# Nanobody substitutions against a nucleotidyltransferase domain protein

The surface this nanobody covers brings together the two ends of its target, a nucleotidyltransferase domain-containing protein from Eubacteriales. One part is the N-terminal helix and the loop that follows it, where leucines sit among polar and acidic side chains. The other is mainly a strand near the C-terminus, rich in hydrophobic residues, and the short tail beyond it.

Target sequence: MKISDILDIILQRCQPRRVILYGEKVVAGSHDLKAADLCVIVDDCDKRTLLRRLYLEVNVPIPVQFLLYTTEEWEELLEDAGSYASAIERKGTILYDKTP

Starting nanobody sequence: QLQLVESGGGLVQPGGSLRLSCEASGFESDYTIMAWYRQAPGKQRELVAFITSSGAINYADSVKGRFTISRDNAKNTVYLQMNSLRPEDTAIYYCAKQDLIGGLTRKTYWGKGTPVTVSS

All structures and binding effects here are model predictions, and experiments might show something different. Residues are numbered sequentially along each chain, without an antibody numbering scheme. Each variant makes one substitution in the template, meaning the best design so far, and is ranked against it. CDR1, CDR2 and CDR3 are the nanobody's three variable loops.

## Gly102 to Glu

Q: What happens when Gly102, in the binder's CDR3, becomes glutamate?

A: The variant ranks lower than the starting design. The model cannot place either one on the target with confidence, so there are no reliable contacts to explain the drop. Glutamate adds a negative charge and restricts a backbone that glycine leaves flexible, and either change might matter. The starting design remains the template.

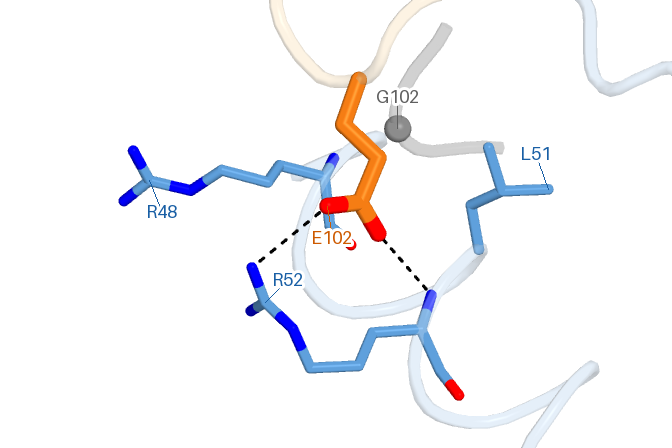
Gly102 to Glu near target Arg48, Leu51 and Arg52, with the old binder laid onto the new pose, the old residue in gray, the new one in orange and target residues in blue. Each close-up shows one of several predicted models, with close polar atoms joined by dashes; the text counts only contacts that most of the models share.

## Leu100 to Glu

Q: How does glutamate fare in place of the binder's Leu100, also in CDR3?

A: This substitution is predicted to impair binding. It trades a hydrophobic side chain for a charged one that is costly to bury. That could be the reason, but the binding geometry is uncertain both before and after, so no particular target residue can be implicated. Leu100 stays.

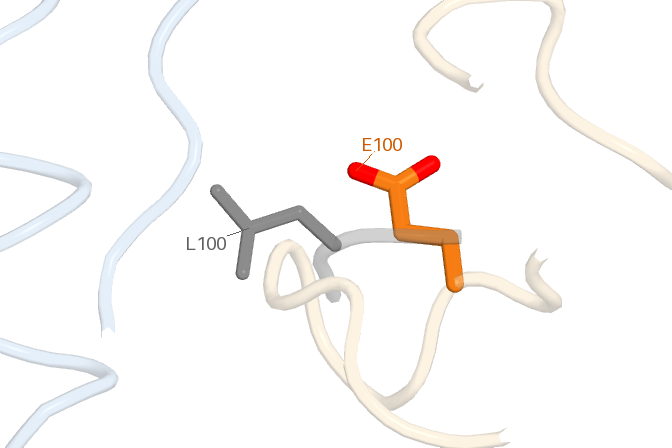
Leu100 to Glu, with the old binder laid onto the new pose and no target residue close enough to draw.

## Gln98 to Gly

Q: What follows from changing Gln98 to Gly near the start of the binder's CDR3?

A: Predicted affinity falls. Glycine removes an amide that can donate and accept hydrogen bonds, and it loosens the backbone at the base of the loop. With neither design settling into a dependable pose, those effects cannot be told apart. The template is unchanged.

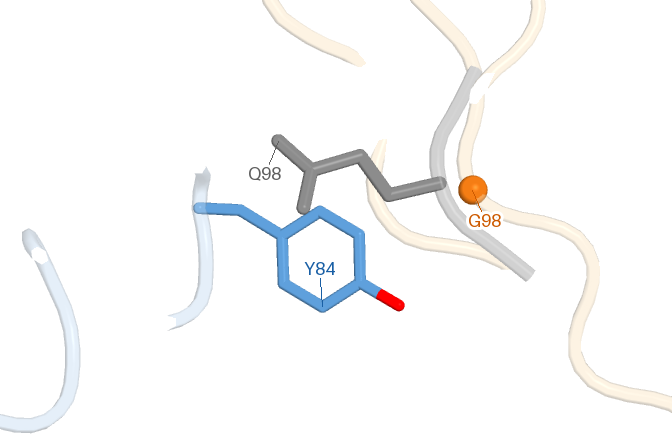
Gln98 to Gly near target Tyr84, with the old binder laid onto the new pose.

## Tyr59 to Val

Q: Does it matter if Tyr59, in the binder's CDR2, becomes valine?

A: The variant ranks about the same. A large aromatic side chain gives way to a small branched one, and the nanobody's position on the target remains unresolved. A tie under these conditions says little about what the residue would do in a formed interface. The template keeps Tyr59.

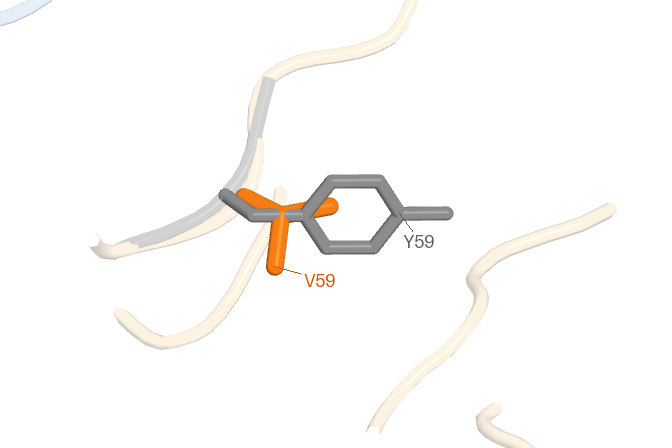
Tyr59 to Val, with the old binder laid onto the new pose and no target residue within drawing range.

## Ser54 to Gly

Q: What is the effect of Ser54 to Gly in the binder's CDR2?

A: Predicted affinity rises sharply. Where the serine version has no trustworthy placement, this variant takes up a defined position, with Gly54 just brushing Asp8 and Gln12 on the target's helix.

So light a contact is unlikely to account for so large a gain. Glycine has no side chain and can adopt backbone angles that are strained for other residues, so it may let CDR2 turn more comfortably or approach the helix more closely. This variant becomes the template, and Gly54 is carried forward.

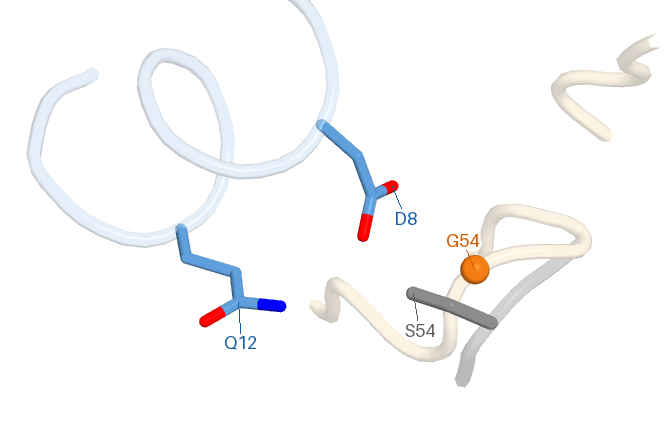
Ser54 to Gly beside target Asp8 and Gln12.

## Gly102 to Glu, with Gly54 in place

Q: How does Gly102 to Glu in CDR3 play out on the new template?

A: The variant is far less likely to bind, by the model. In the template, the backbone of binder Gly102 forms a hydrogen bond with target His31. Glutamate rests against that histidine without making the bond, the nanobody shifts, and binder Leu100 loses its contact with target Ser4.

Glutamate ranks below glycine in both backgrounds, which suggests that the loop needs a small or flexible residue here. Gly102 stays.

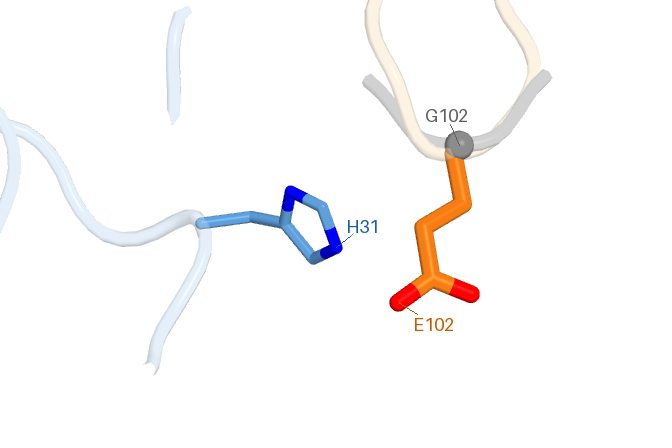
Gly102 to Glu beside target His31.

## Tyr31 to Ile

Q: What does isoleucine do in place of Tyr31 in the binder's CDR1?

A: It is predicted to impair binding severely. Binder Tyr31 lies along the target's helix, against Ser4, Leu7 and Asp8, and hydrogen bonds to Asp8. With isoleucine, the model no longer finds a convincing arrangement for the complex.

Isoleucine is hydrophobic but offers neither a broad ring nor a hydroxyl. This substitution removes both at once, so it cannot show which matters more. The template retains tyrosine.

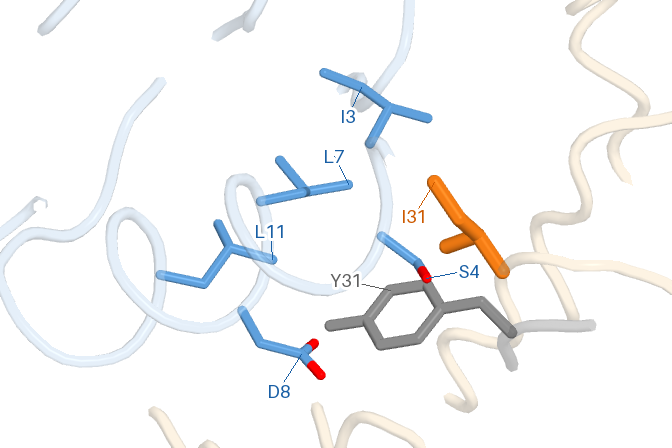
Tyr31 to Ile with target Ile3, Ser4, Leu7, Asp8 and Leu11.

## Leu100 to Phe

Q: How does the design respond to Leu100 to Phe in the binder's CDR3?

A: It ranks lower. Leucine touches both Ser4 on the target's helix and Leu95 on its strand. Phenylalanine keeps the Leu95 contact but meets Leu7 instead of Ser4. Elsewhere, binder Leu104 gains a contact with target Ile3, while binder Thr108 comes away from target Pro100.

The larger ring appears to rearrange how CDR3 sits, and the new contacts apparently do not repay the cost. Leucine is kept.

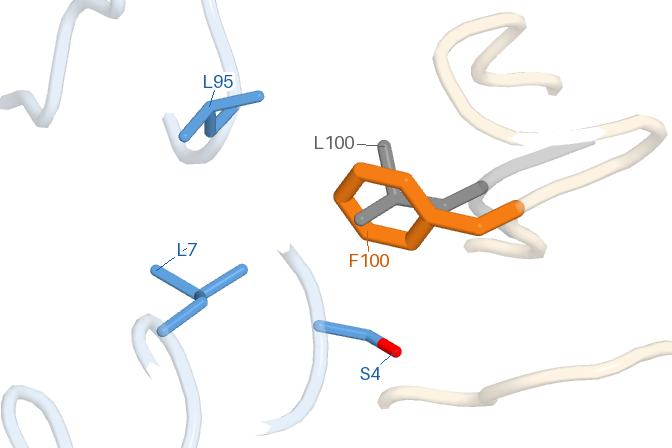
Leu100 to Phe among target Ser4, Leu7 and Leu95.

## Ala56 to Lys

Q: What happens when Ala56, in the binder's CDR2, becomes lysine?

A: Predicted affinity falls steeply. Alanine's methyl group nestles against Leu11 and Gln12 at the end of the target's helix, whereas the lysine variant cannot be placed reliably. A long, charged side chain is probably hard to accommodate where the two proteins come this close. Ala56 remains in the template.

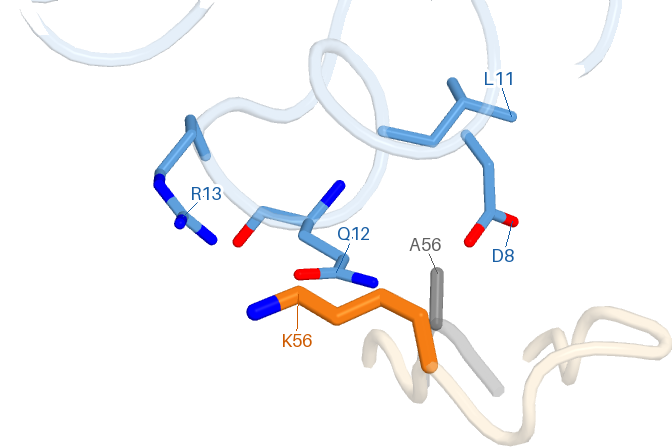
Ala56 to Lys near target Asp8, Leu11, Gln12 and Arg13, with the variant laid onto the earlier design's pose.

## Tyr59 to Phe

Q: What comes of Tyr59 to Phe, which removes a hydroxyl from the binder's CDR2?

A: Predicted binding is essentially unchanged. Tyr59 hydrogen bonds to target Gln15 through its backbone, while Phe59 only grazes that residue. The hydroxyl has no part in the original bond, which may be why it is dispensable, and even the looser contact carries no clear penalty. As with valine earlier, there is no gain, so Tyr59 stays.

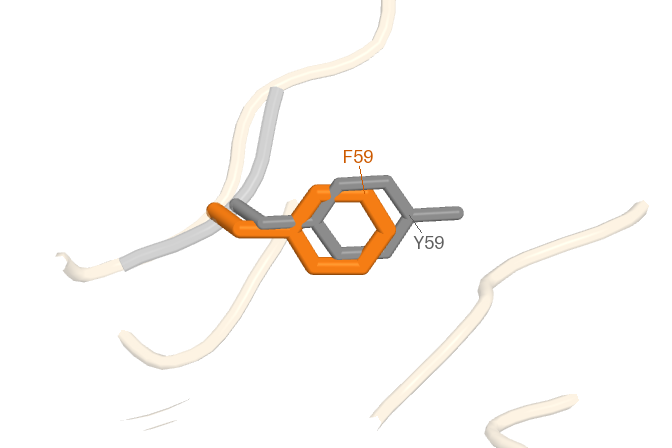
Tyr59 to Phe, with no target residue near enough to be shown.

## Asp99 to Val

Q: How does valine compare with aspartate at position 99 of the binder's CDR3?

A: Asp99 to Val is predicted to improve binding. Neither residue makes a consistent contact with the target, so direct contacts do not explain the result.

The position lies between binder Gln98 and Leu100, which both engage target Leu95. Removing a charge or adding a beta-branched side chain might favor a loop shape that suits those neighbors, though this is only an inference. The variant becomes the template, carrying Gly54 and Val99.

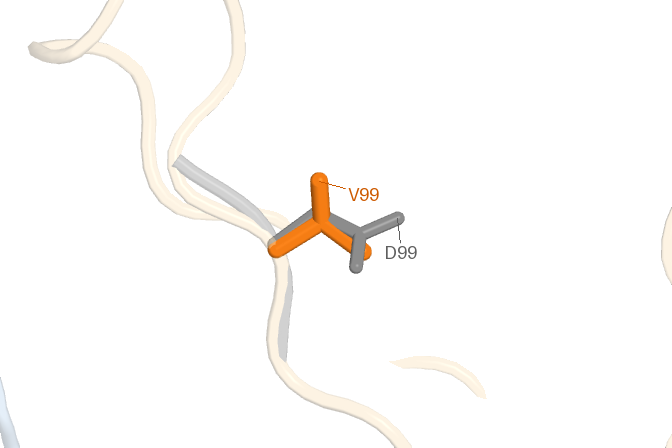
Asp99 to Val, with no target residue close enough to appear.

## Gln98 to Ile

Q: What is the result of Gln98 to Ile in the binder's CDR3?

A: The variant ranks far lower. In the template, Gln98 hydrogen bonds to the backbone of target Leu95. Isoleucine's side chain cannot make that bond, and the complex loses its well-defined pose.

Although Leu95 is a hydrophobic residue, the part of it that glutamine engages is polar. Covering that backbone without supplying a partner would probably be costly. Gln98 is retained.

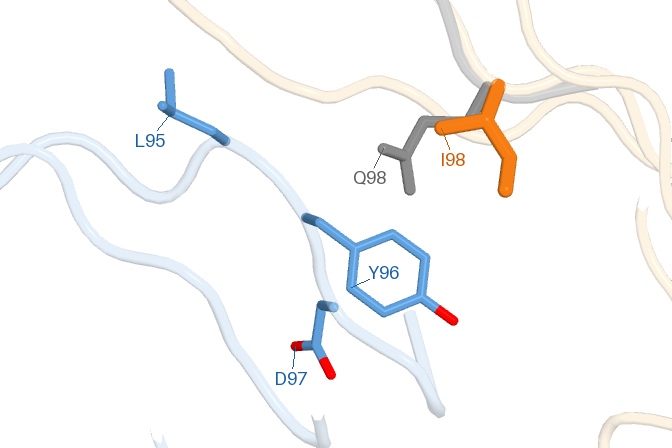
Gln98 to Ile near target Leu95, Tyr96 and Asp97, with the variant laid onto the earlier design's pose.

## Ile33 to Leu

Q: What happens when Ile33, in the binder's CDR1, becomes its isomer leucine?

A: By the model, binding becomes much less likely. Both residues sit against target Tyr96, but the surrounding contacts change. Binder Tyr31 loses its packing with target Ser4 and Leu7, along with its hydrogen bond to Asp8. Binder Thr52 gains a contact with target Leu11, and binder Arg106 gains one with target Leu95.

Moving the branch point of one side chain seems enough to disturb CDR1's fit along the helix. The template keeps Ile33.

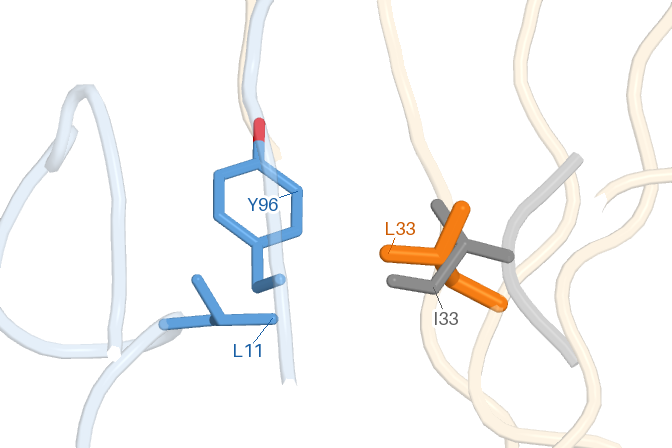
Ile33 to Leu with target Leu11 and Tyr96.

## Tyr31 to Phe

Q: How does phenylalanine fare in place of the binder's Tyr31 in CDR1?

A: Predicted affinity drops by a wide margin. Tyrosine contacts target Ser4, Leu7 and Asp8 and hydrogen bonds to Asp8, but phenylalanine holds no lasting contact with the target. The nanobody moves, binder Phe50 leaves target Leu11, and binder Asn58 loses its hydrogen bond to target Gln15.

Only the hydroxyl has been removed. Together with the isoleucine result, this suggests that the bond to Asp8 holds the ring in place and helps orient the whole binder. Tyr31 stays.

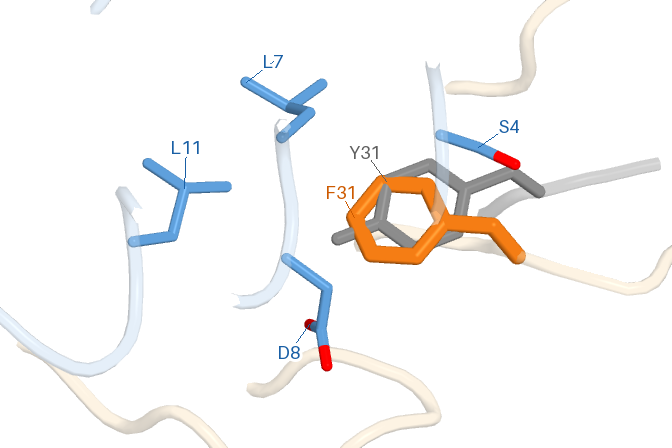
Tyr31 to Phe with target Ser4, Leu7, Asp8 and Leu11.

## Asn58 to Ala

Q: What does Asn58 to Ala do in the binder's CDR2?

A: It is predicted to impair binding greatly. Asn58 lies against target Gln15, in the loop after the helix, and forms a hydrogen bond with it. Alanine makes no persistent target contact, and the binder changes position. The asparagine's amide plausibly secures this edge of the interface, which a methyl group is too short and nonpolar to do. Asn58 is kept.

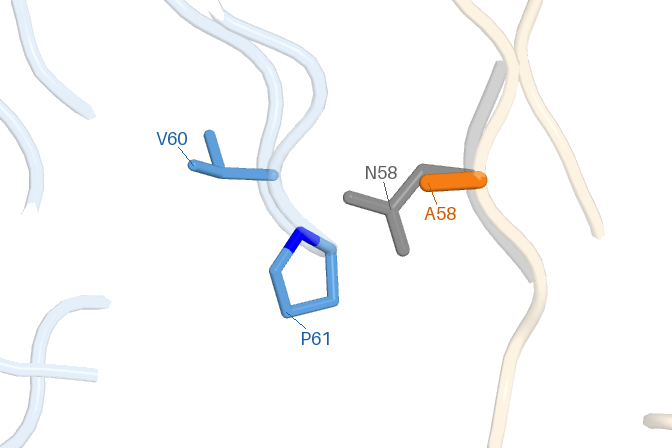
Asn58 to Ala near target Val60 and Pro61, with the old binder laid onto the new pose.

## Gln98 to Tyr

Q: How does tyrosine compare with glutamine at position 98 of the binder's CDR3?

A: Gln98 to Tyr ranks far below the template. Glutamine hydrogen bonds to the backbone of target Leu95, while the tyrosine variant has no dependable placement. Tyrosine can form hydrogen bonds too, but its hydroxyl sits at the far end of a bulky, rigid ring.

Glycine, isoleucine and tyrosine all rank below glutamine, although glycine was tried before there was a defined pose. The position likely needs both a polar group and a particular reach. The template is unchanged.

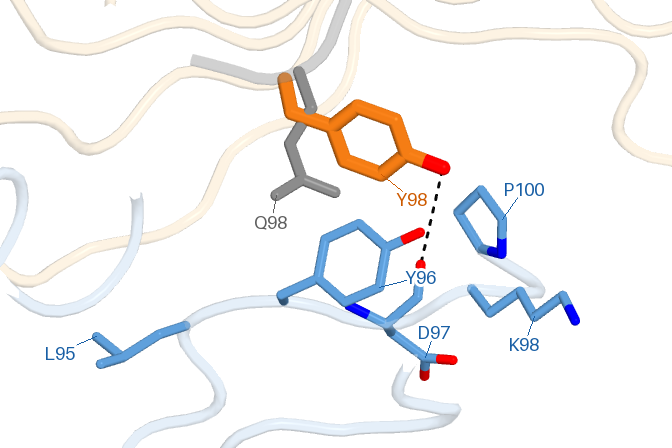
Gln98 to Tyr with target Leu95, Tyr96, Asp97, Lys98 and Pro100.

## The design with Ser54 to Gly and Asp99 to Val

The best design of the series carries Ser54 to Gly and Asp99 to Val. It ranks far higher than the starting nanobody, and its interface is predicted with confidence.

Final nanobody sequence: QLQLVESGGGLVQPGGSLRLSCEASGFESDYTIMAWYRQAPGKQRELVAFITSGGAINYADSVKGRFTISRDNAKNTVYLQMNSLRPEDTAIYYCAKQVLIGGLTRKTYWGKGTPVTVSS

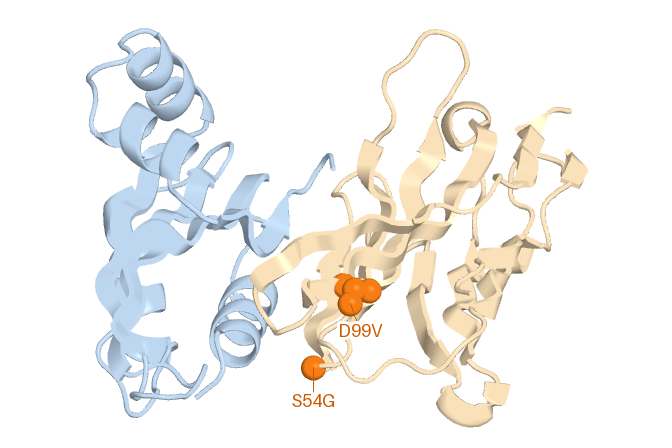
The whole final complex, with the target in pale blue, the binder in pale orange and the substituted positions, Gly54 and Val99, as orange spheres.

## What this target wants from a binder

Along the target's helix and the following loop, the predictions favor close packing backed by specific hydrogen bonds. Binder position 31 calls for tyrosine, whose hydroxyl can pair with target Asp8, and position 58 for an amide that reaches target Gln15. Small residues suit the nearby part of CDR2, with glycine at 54 and alanine at 56.

Along the target's strand, the model prefers glutamine at binder position 98 for the backbone of Leu95, leucine at 100 to pack against that same residue, and isoleucine at 33 against Tyr96. Within CDR3 it also favors valine over aspartate at 99, and glycine over glutamate at 102.

Several binder residues complete the modelled interface but are not varied here. Phe50 spans target Leu11 and Tyr96, Thr52 hydrogen bonds to Asp8, and Arg106 engages Ile94 and Tyr96. Binder Tyr37, Leu47 and Thr108 meet the target's tail at Lys98 and Pro100.

The predictions argue against glutamate at binder position 100 or 102, lysine at 56, and removing the hydrogen-bonding groups at 31, 58 or 98. They also urge care with conservative substitutions: position 59 tolerates phenylalanine, but Tyr31 to Phe, Ile33 to Leu and Leu100 to Phe all lower predicted affinity.